# Nanobody variants against a bacterial DUF5329 domain-containing protein

Target, a bacterial DUF5329 domain-containing protein: MPHSRKLRSLLGALLLISMGAQAAVDEKAQREITQLLDFVEHSGCQFIRNGSEYPAAEARAHLQKKLDYLENKNMVSSAEDFIERAATKSSMSGQRYQVDCPAGKQDSSAWLNDELKRLRQPQ

Starting nanobody, numbered sequentially along the chain: EVQLVESGGGLVQPGGSLTLSCAASGFTFSDYAFAWYRQAPGKKRELVAYISVRGSTKYMKSVKGRFTISRDNAKNSVYLQMNSLRAEDTAVYYCAADKEGLEDYYWGQGTLVTVSS

The two are predicted to dock like this:
Amino acid sequence: MPHSRKLRSLLGALLLISMGAQAAVDEKAQREITQLLDFVEHSGCQFIRNGSEYPAAEARAHLQKKLDYLENKNMVSSAEDFIERAATKSSMSGQRYQVDCPAGKQDSSAWLNDELKRLRQPQ
Amino acid sequence: EVQLVESGGGLVQPGGSLTLSCAASGFTFSDYAFAWYRQAPGKKRELVAYISVRGSTKYMKSVKGRFTISRDNAKNSVYLQMNSLRAEDTAVYYCAADKEGLEDYYWGQGTLVTVSS
Repeated sequence: MPHSRKLRSLLGALLLISMGAQAAVDEKAQREITQLLDFVEHSGCQFIRNGSEYPAAEARAHLQKKLDYLENKNMVSSAEDFIERAATKSSMSGQRYQVDCPAGKQDSSAWLNDELKRLRQPQ
Repeated sequence: EVQLVESGGGLVQPGGSLTLSCAASGFTFSDYAFAWYRQAPGKKRELVAYISVRGSTKYMKSVKGRFTISRDNAKNSVYLQMNSLRAEDTAVYYCAADKEGLEDYYWGQGTLVTVSS
């Protein structure tokens, strides 16, 4: 009977592995989105939406509100979904979001997609 | 609880003017962007004018210079001043509100504008 107790503990470990695998999928998306939000906040850029400029901290806060909304609606499952749905354009005005950095102005979606590619490079 | 109530629609001759109003309640007005949309019979609803949380505006090309969107945060109201009206401006006009681009809009029931000679 002592070996069956160890087997029950191994079954408990298998459940943890199963939950860990599901957490790793969610964890990857969450990690990448958090890295993108941190990138926005520390960029030193100005952010343009709907004709107004916002400093990086306000841009981060705005993207966080959109992320919270999208997660509550189950409308984001990846960093790519986040960029497309939260950081690309205003749905009401149709105006594309832009970022103005020392290196120049560009679409926020292109800028964030480039950072996502960098984050995924082997180092 | 959230309500957007349009008013000011009616019949007007070409070249005339109307002011549309949208009274908003049930949310913190100053946190929202607003737009006027219009829909003519058999056509898709189209954006006419937009005003951001900070007061920046955008207009469709055919109304730019003739229409002015404005907001009054103290009165919880959005306005559309329509000048030099044309037959093609005939439509039901809808007020819409969006909290900082969250894409979950509130809509009014619309007000009819008819421009007829």

All structures and binding outcomes here are computed predictions, not measurements.

## Design 1

Tyr50→His and Ser56→Leu, both in the nanobody's CDR2, are predicted to make it bind more weakly than the start. His50 still rests against the target's Met92 and Ser93 but lacks tyrosine's hydrogen bond to target Asn50. Leu56 trades serine's bond to the Asn50 backbone for packing on the adjacent Gly51 and Ser52. The nanobody's Glu100 picks up a bond to Asn50, but other contacts slip, and neither substitution can be blamed alone.

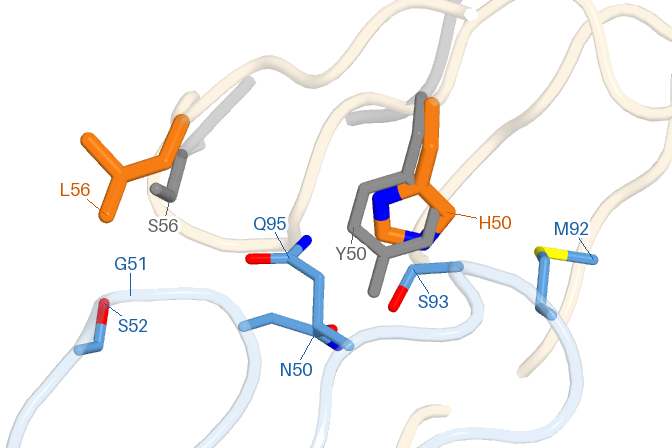
Tyr50→His and Ser56→Leu near target Asn50, Gly51, Ser52 and Met92, with old side chains gray, new ones orange and target residues blue. Throughout, dashed lines are the polar contacts of just the one model drawn; the text counts only contacts that most of the models share.

## Design 2

With Tyr50→Leu alone, the nanobody is predicted to bind far more weakly, and no reliable complex emerges. Leucine has neither a ring nor a hydroxyl, so it probably cannot reproduce tyrosine's mix of packing and hydrogen bonding across the target's Asn50 and Met92 loops.

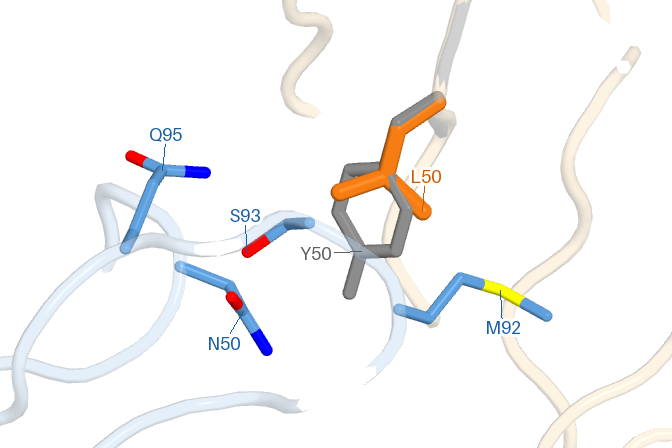
Tyr50→Leu overlaid on the starting pose, beside target Asn50, Met92 and Ser93.

## Design 3

Pairing Phe34→Val in CDR1 with Lys58→His in CDR2 gives a design predicted to bind far more weakly. Its placement is uncertain, so only the old contacts offer clues. Phe34 only grazes target Met92, while Lys58 reaches the target's Ser93 backbone and Gln95. Histidine may lack that reach, or valine may unsettle the nanobody's fold.

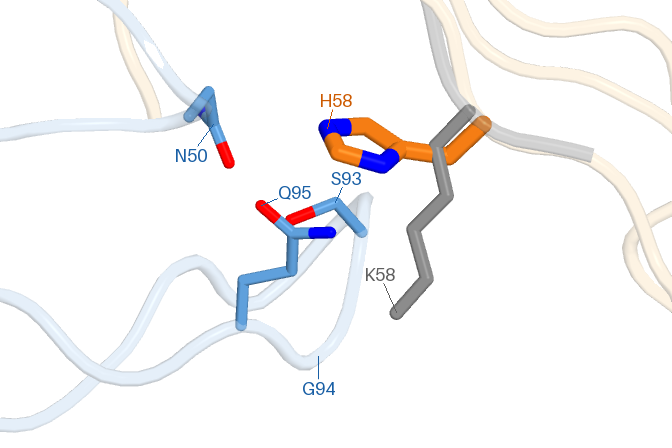
Lys58→His beside target Ser93, Gly94 and Gln95.

## Design 4

Ala33→Glu in CDR1 and Lys99→Glu in CDR3 yield a nanobody predicted to bind more tightly than the start. Glu33 packs against target Met92, which alanine hardly reaches, although the nanobody's Asp98 loses its contact there. Lys99 has no stable partner, whereas Glu99 forms a salt bridge with Lys65 on a target helix. Both the packing and the charge reversal plausibly help, and the pair is carried forward as the current lead.

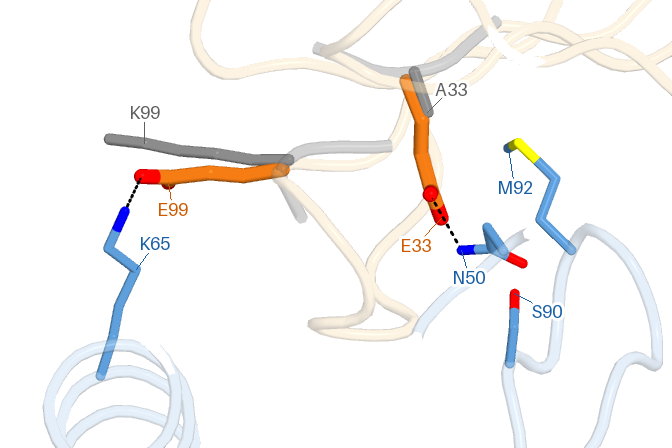
Ala33→Glu and Lys99→Glu with target Lys65 and Met92.

## Design 5

Glu33→Trp is predicted to bind far more weakly than the current lead. Glutamate's flexible side chain lies against target Met92, and a rigid indole may be too bulky for that space. Without a dependable structure for the variant, crowding remains an inference.

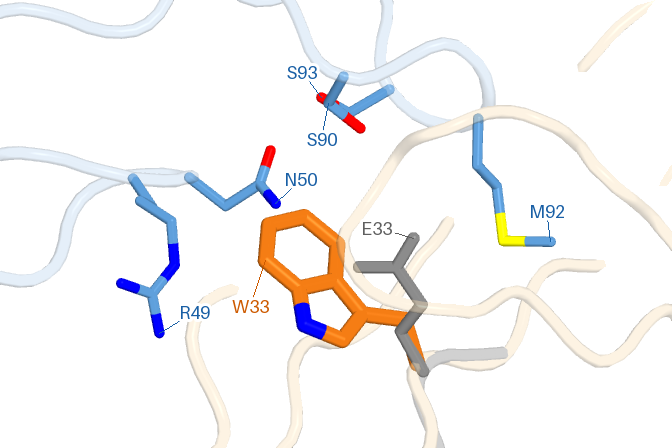
Glu33→Trp overlaid on the current lead's pose, near target Asn50, Ser90 and Met92.

## Design 6

After Glu33→Gly and Glu100→Val, the nanobody is predicted to bind far more weakly and cannot be placed with confidence. In the current lead, Glu100 forms a salt bridge with target Arg49 and sits against target His62. Valine cannot supply that charge, and glycine leaves no side chain to meet target Met92. Either loss could matter.

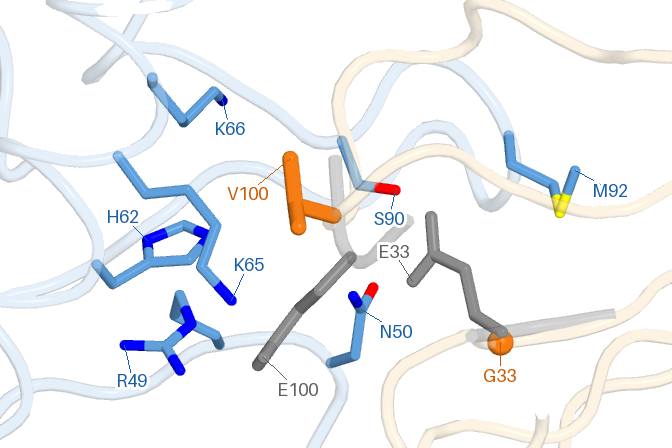
Glu33→Gly and Glu100→Val overlaid on the current lead's pose, near target Arg49, His62 and Met92.

## Design 7

Tyr50→Trp produces a design predicted to bind far more weakly. Tryptophan still covers the target's Asn50, Met92 and Ser93, but the hydrogen bond to Asn50 disappears, and the nanobody's Lys58 comes away from target Gln95. Aromatic packing alone appears insufficient here.

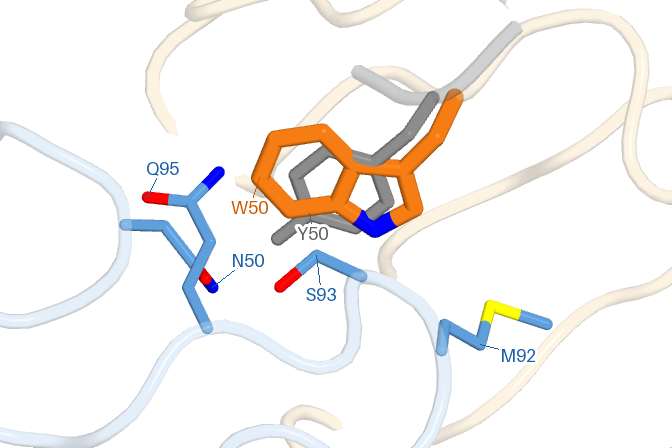
Tyr50→Trp among target Asn50, Met92, Ser93 and Gln95.

## Design 8

With Tyr105→Asp in CDR3, the nanobody is predicted to bind more weakly. Tyrosine both packs against and hydrogen-bonds to the target's Ser91 and Met92, while aspartate only brushes Met92. It is probably too short for the job, and renewed packing by the nanobody's Asp98 on Met92 does not make up the difference.

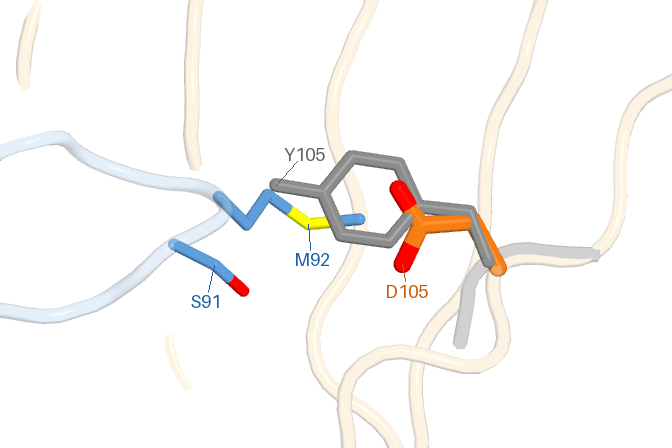
Tyr105→Asp beside target Ser91 and Met92.

## Design 9

The combination of Glu33→Trp and Lys58→Thr is predicted to bind far more weakly, with no trustworthy bound arrangement. Threonine probably cannot match lysine's reach to the target's Ser93 and Gln95. However, Trp33 causes a large drop by itself in design 5, so this says little about position 58.

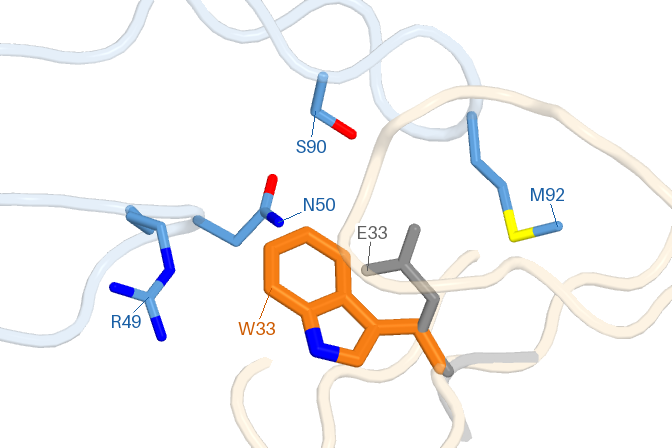
Glu33→Trp overlaid on the current lead's pose, near target Arg49, Asn50, Ser90 and Met92.

## Design 10

Ser56→Arg and Glu100→Asp together are predicted to make the nanobody bind more tightly. Arg56 gives up serine's hydrogen bond to the target's Asn50 backbone and leans on target Gly51. Asp100 keeps the salt bridge to target Arg49 and its own backbone's bond to target His62, though it no longer packs on that histidine. These contacts do not clearly explain the gain. Both substitutions join the current lead.

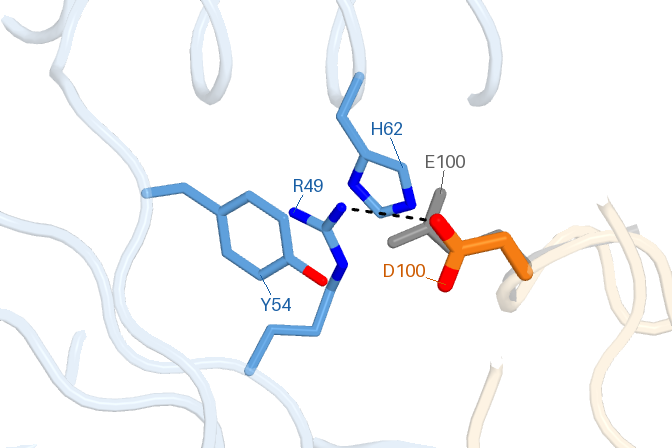
Glu100→Asp with target Arg49, Tyr54 and His62.

## Design 11

Gly101→Glu, in CDR3, gives a design predicted to bind more tightly. Glycine offers only a backbone hydrogen bond to target Lys66. Glutamate keeps it, adds hydrogen bonds to the target's Asn50, Ser90 and Tyr97, and packs against His62, Ser90 and Tyr97. It seems to fill a polar space between the target's helix and loops, outweighing the loss of a bond from the nanobody's Glu33 to Asn50. This becomes the current lead.

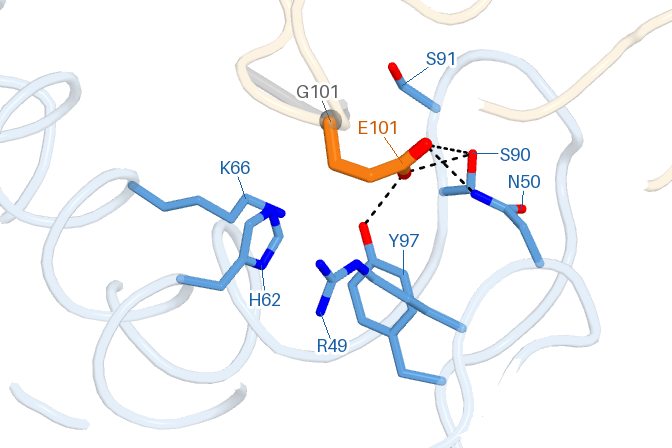
Gly101→Glu among target Asn50, His62, Lys66, Ser90 and Tyr97.

## Design 12

Reverting Arg56→Ser leaves predicted binding about the same. Packing on target Gly51 gives way to the earlier hydrogen bond with the target's Asn50 backbone, apparently an even trade. This suggests that Asp100 supplies the gain in design 10, although the surroundings now include Glu101. The current lead keeps Arg56.

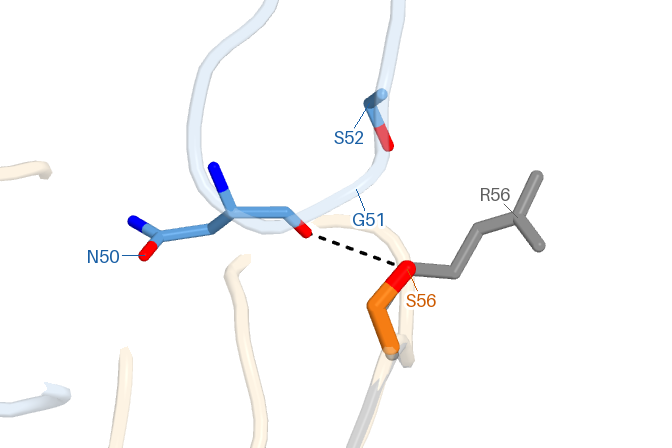
Arg56→Ser beside target Asn50, Gly51 and Ser52.

## Design 13

Carrying Arg56→Ile and Glu101→Gly, the nanobody is predicted to bind more weakly. Ile56 only skims the target's Asn50 and Ser52, and glycine removes the side-chain network at position 101. The nanobody's Glu33 regains its bond to Asn50, but its Arg54 loses a salt bridge to target Glu58. Given design 11, the missing glutamate is the likelier cause.

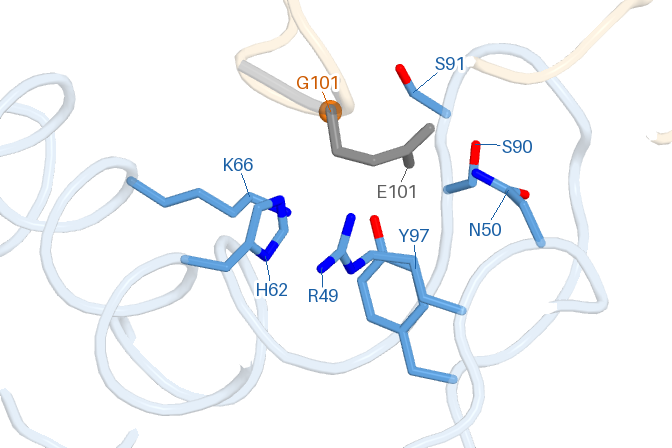
Glu101→Gly near target Asn50, His62, Ser90 and Tyr97.

## Design 14

When Arg54→Gly accompanies Glu101→Gly, the design is predicted to bind far more weakly. In CDR2, Arg54 hydrogen-bonds to the target's Glu53 backbone, lies against Tyr54 and pairs with Glu58, while glycine makes no lasting contact. Glu101's side-chain bonds vanish too. The steeper fall than in design 13 suggests that Arg54 matters, though it is not changed alone.

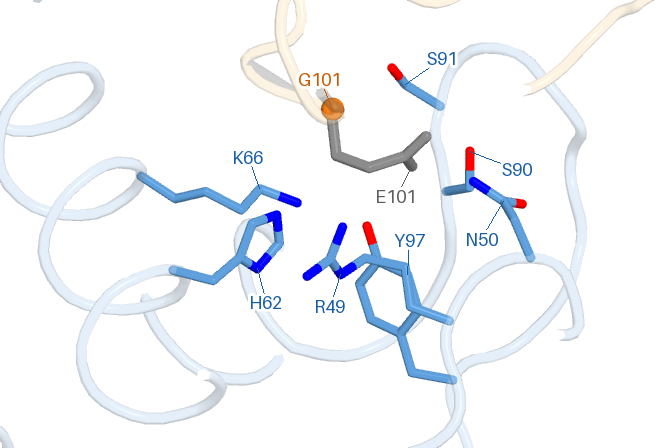
Glu101→Gly with target Asn50, Lys66, Ser90 and Tyr97.

## Design 15

Glu101→Leu plus Tyr105→Phe is predicted to bind more weakly. Leu101 abandons glutamate's polar partners and rests on target Lys65. Phe105 packs against the target's Ser91 and Met92 but, lacking a hydroxyl, loses the hydrogen bonds. The nanobody's Leu102 and Glu103 also lose their packing, while its Asp100 gains bonds to target Asn50 and Ser90. Hydrophobic replacements seem to suit at least one of these sites poorly.

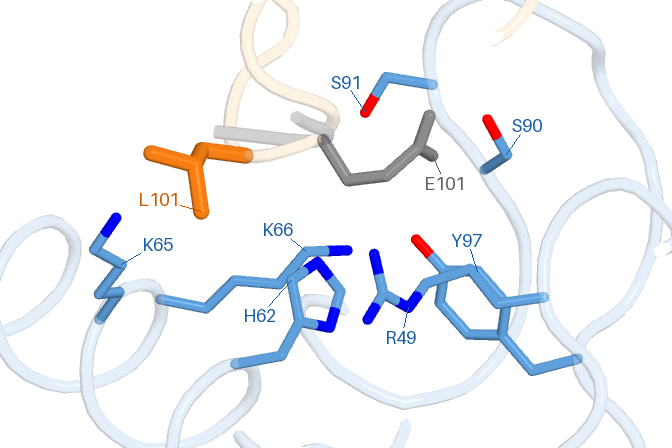
Glu101→Leu near target His62, Lys65, Ser90 and Tyr97.

## Design 16

With Arg56→Tyr, the nanobody is predicted to bind about as tightly as the current lead. Tyrosine extends the packing from target Gly51 to Asn50 and Gln95, and hydrogen-bonds to Gln95. The nanobody's Lys58 loses its own contact with that glutamine, which may cancel the benefit. Arg56 stays.

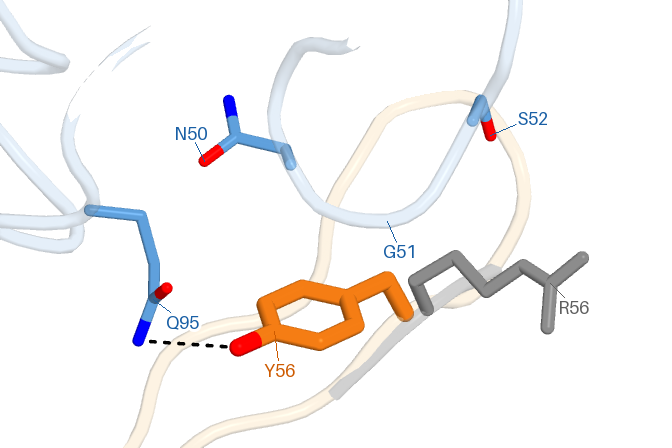
Arg56→Tyr beside target Asn50, Gly51 and Gln95.

## Design 17

Tyr50→Thr is predicted to make the nanobody bind far more weakly. Threonine still touches the target's Met92 and Ser93, but its hydroxyl probably sits too close to the backbone to reach target Asn50. A new contact between the nanobody's Ser52 and that asparagine does not compensate.

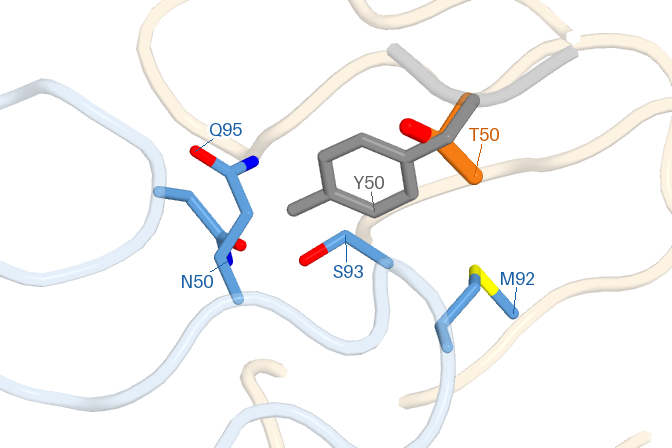
Tyr50→Thr with target Asn50, Met92 and Ser93.

## What this target wants from a binder

The best overall is design 11, predicted to bind far more tightly than the start, with a confidently modelled interface. It carries Ala33→Glu, Ser56→Arg, Lys99→Glu, Glu100→Asp and Gly101→Glu.

Final nanobody: EVQLVESGGGLVQPGGSLTLSCAASGFTFSDYEFAWYRQAPGKKRELVAYISVRGRTKYMKSVKGRFTISRDNAKNSVYLQMNSLRAEDTAVYYCAADEDELEDYYWGQGTLVTVSS

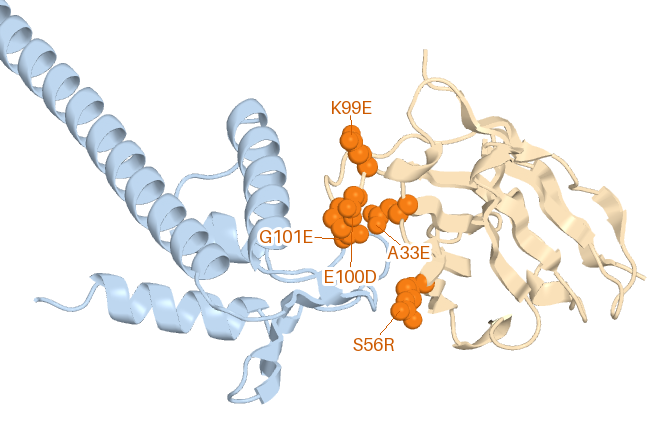
The final complex, with the target pale blue, the nanobody pale orange and side chains that differ from the start as orange spheres.

The predictions favor an acidic CDR3. Glu99 pairs with target Lys65, Asp100 pairs with target Arg49, and Glu101 hydrogen-bonds to the target's Asn50, Ser90 and Tyr97. The evidence is cleanest for Glu101, which helps as a single substitution.

They also favor tyrosines at nanobody positions 50 and 105, packing around target Met92 while forming hydrogen bonds. Long, basic side chains appear to suit CDR2, with Arg54 facing target Glu58 and, less certainly, Lys58 reaching target Ser93. Nanobody position 33 accommodates glutamate against Met92, while position 56 accepts serine, arginine or tyrosine about equally.

In the nanobody, the predictions argue against replacing Tyr50, even with another aromatic residue, placing tryptophan at 33, shortening Tyr105 to aspartate, or stripping the charged side chains from positions 54, 100 and 101.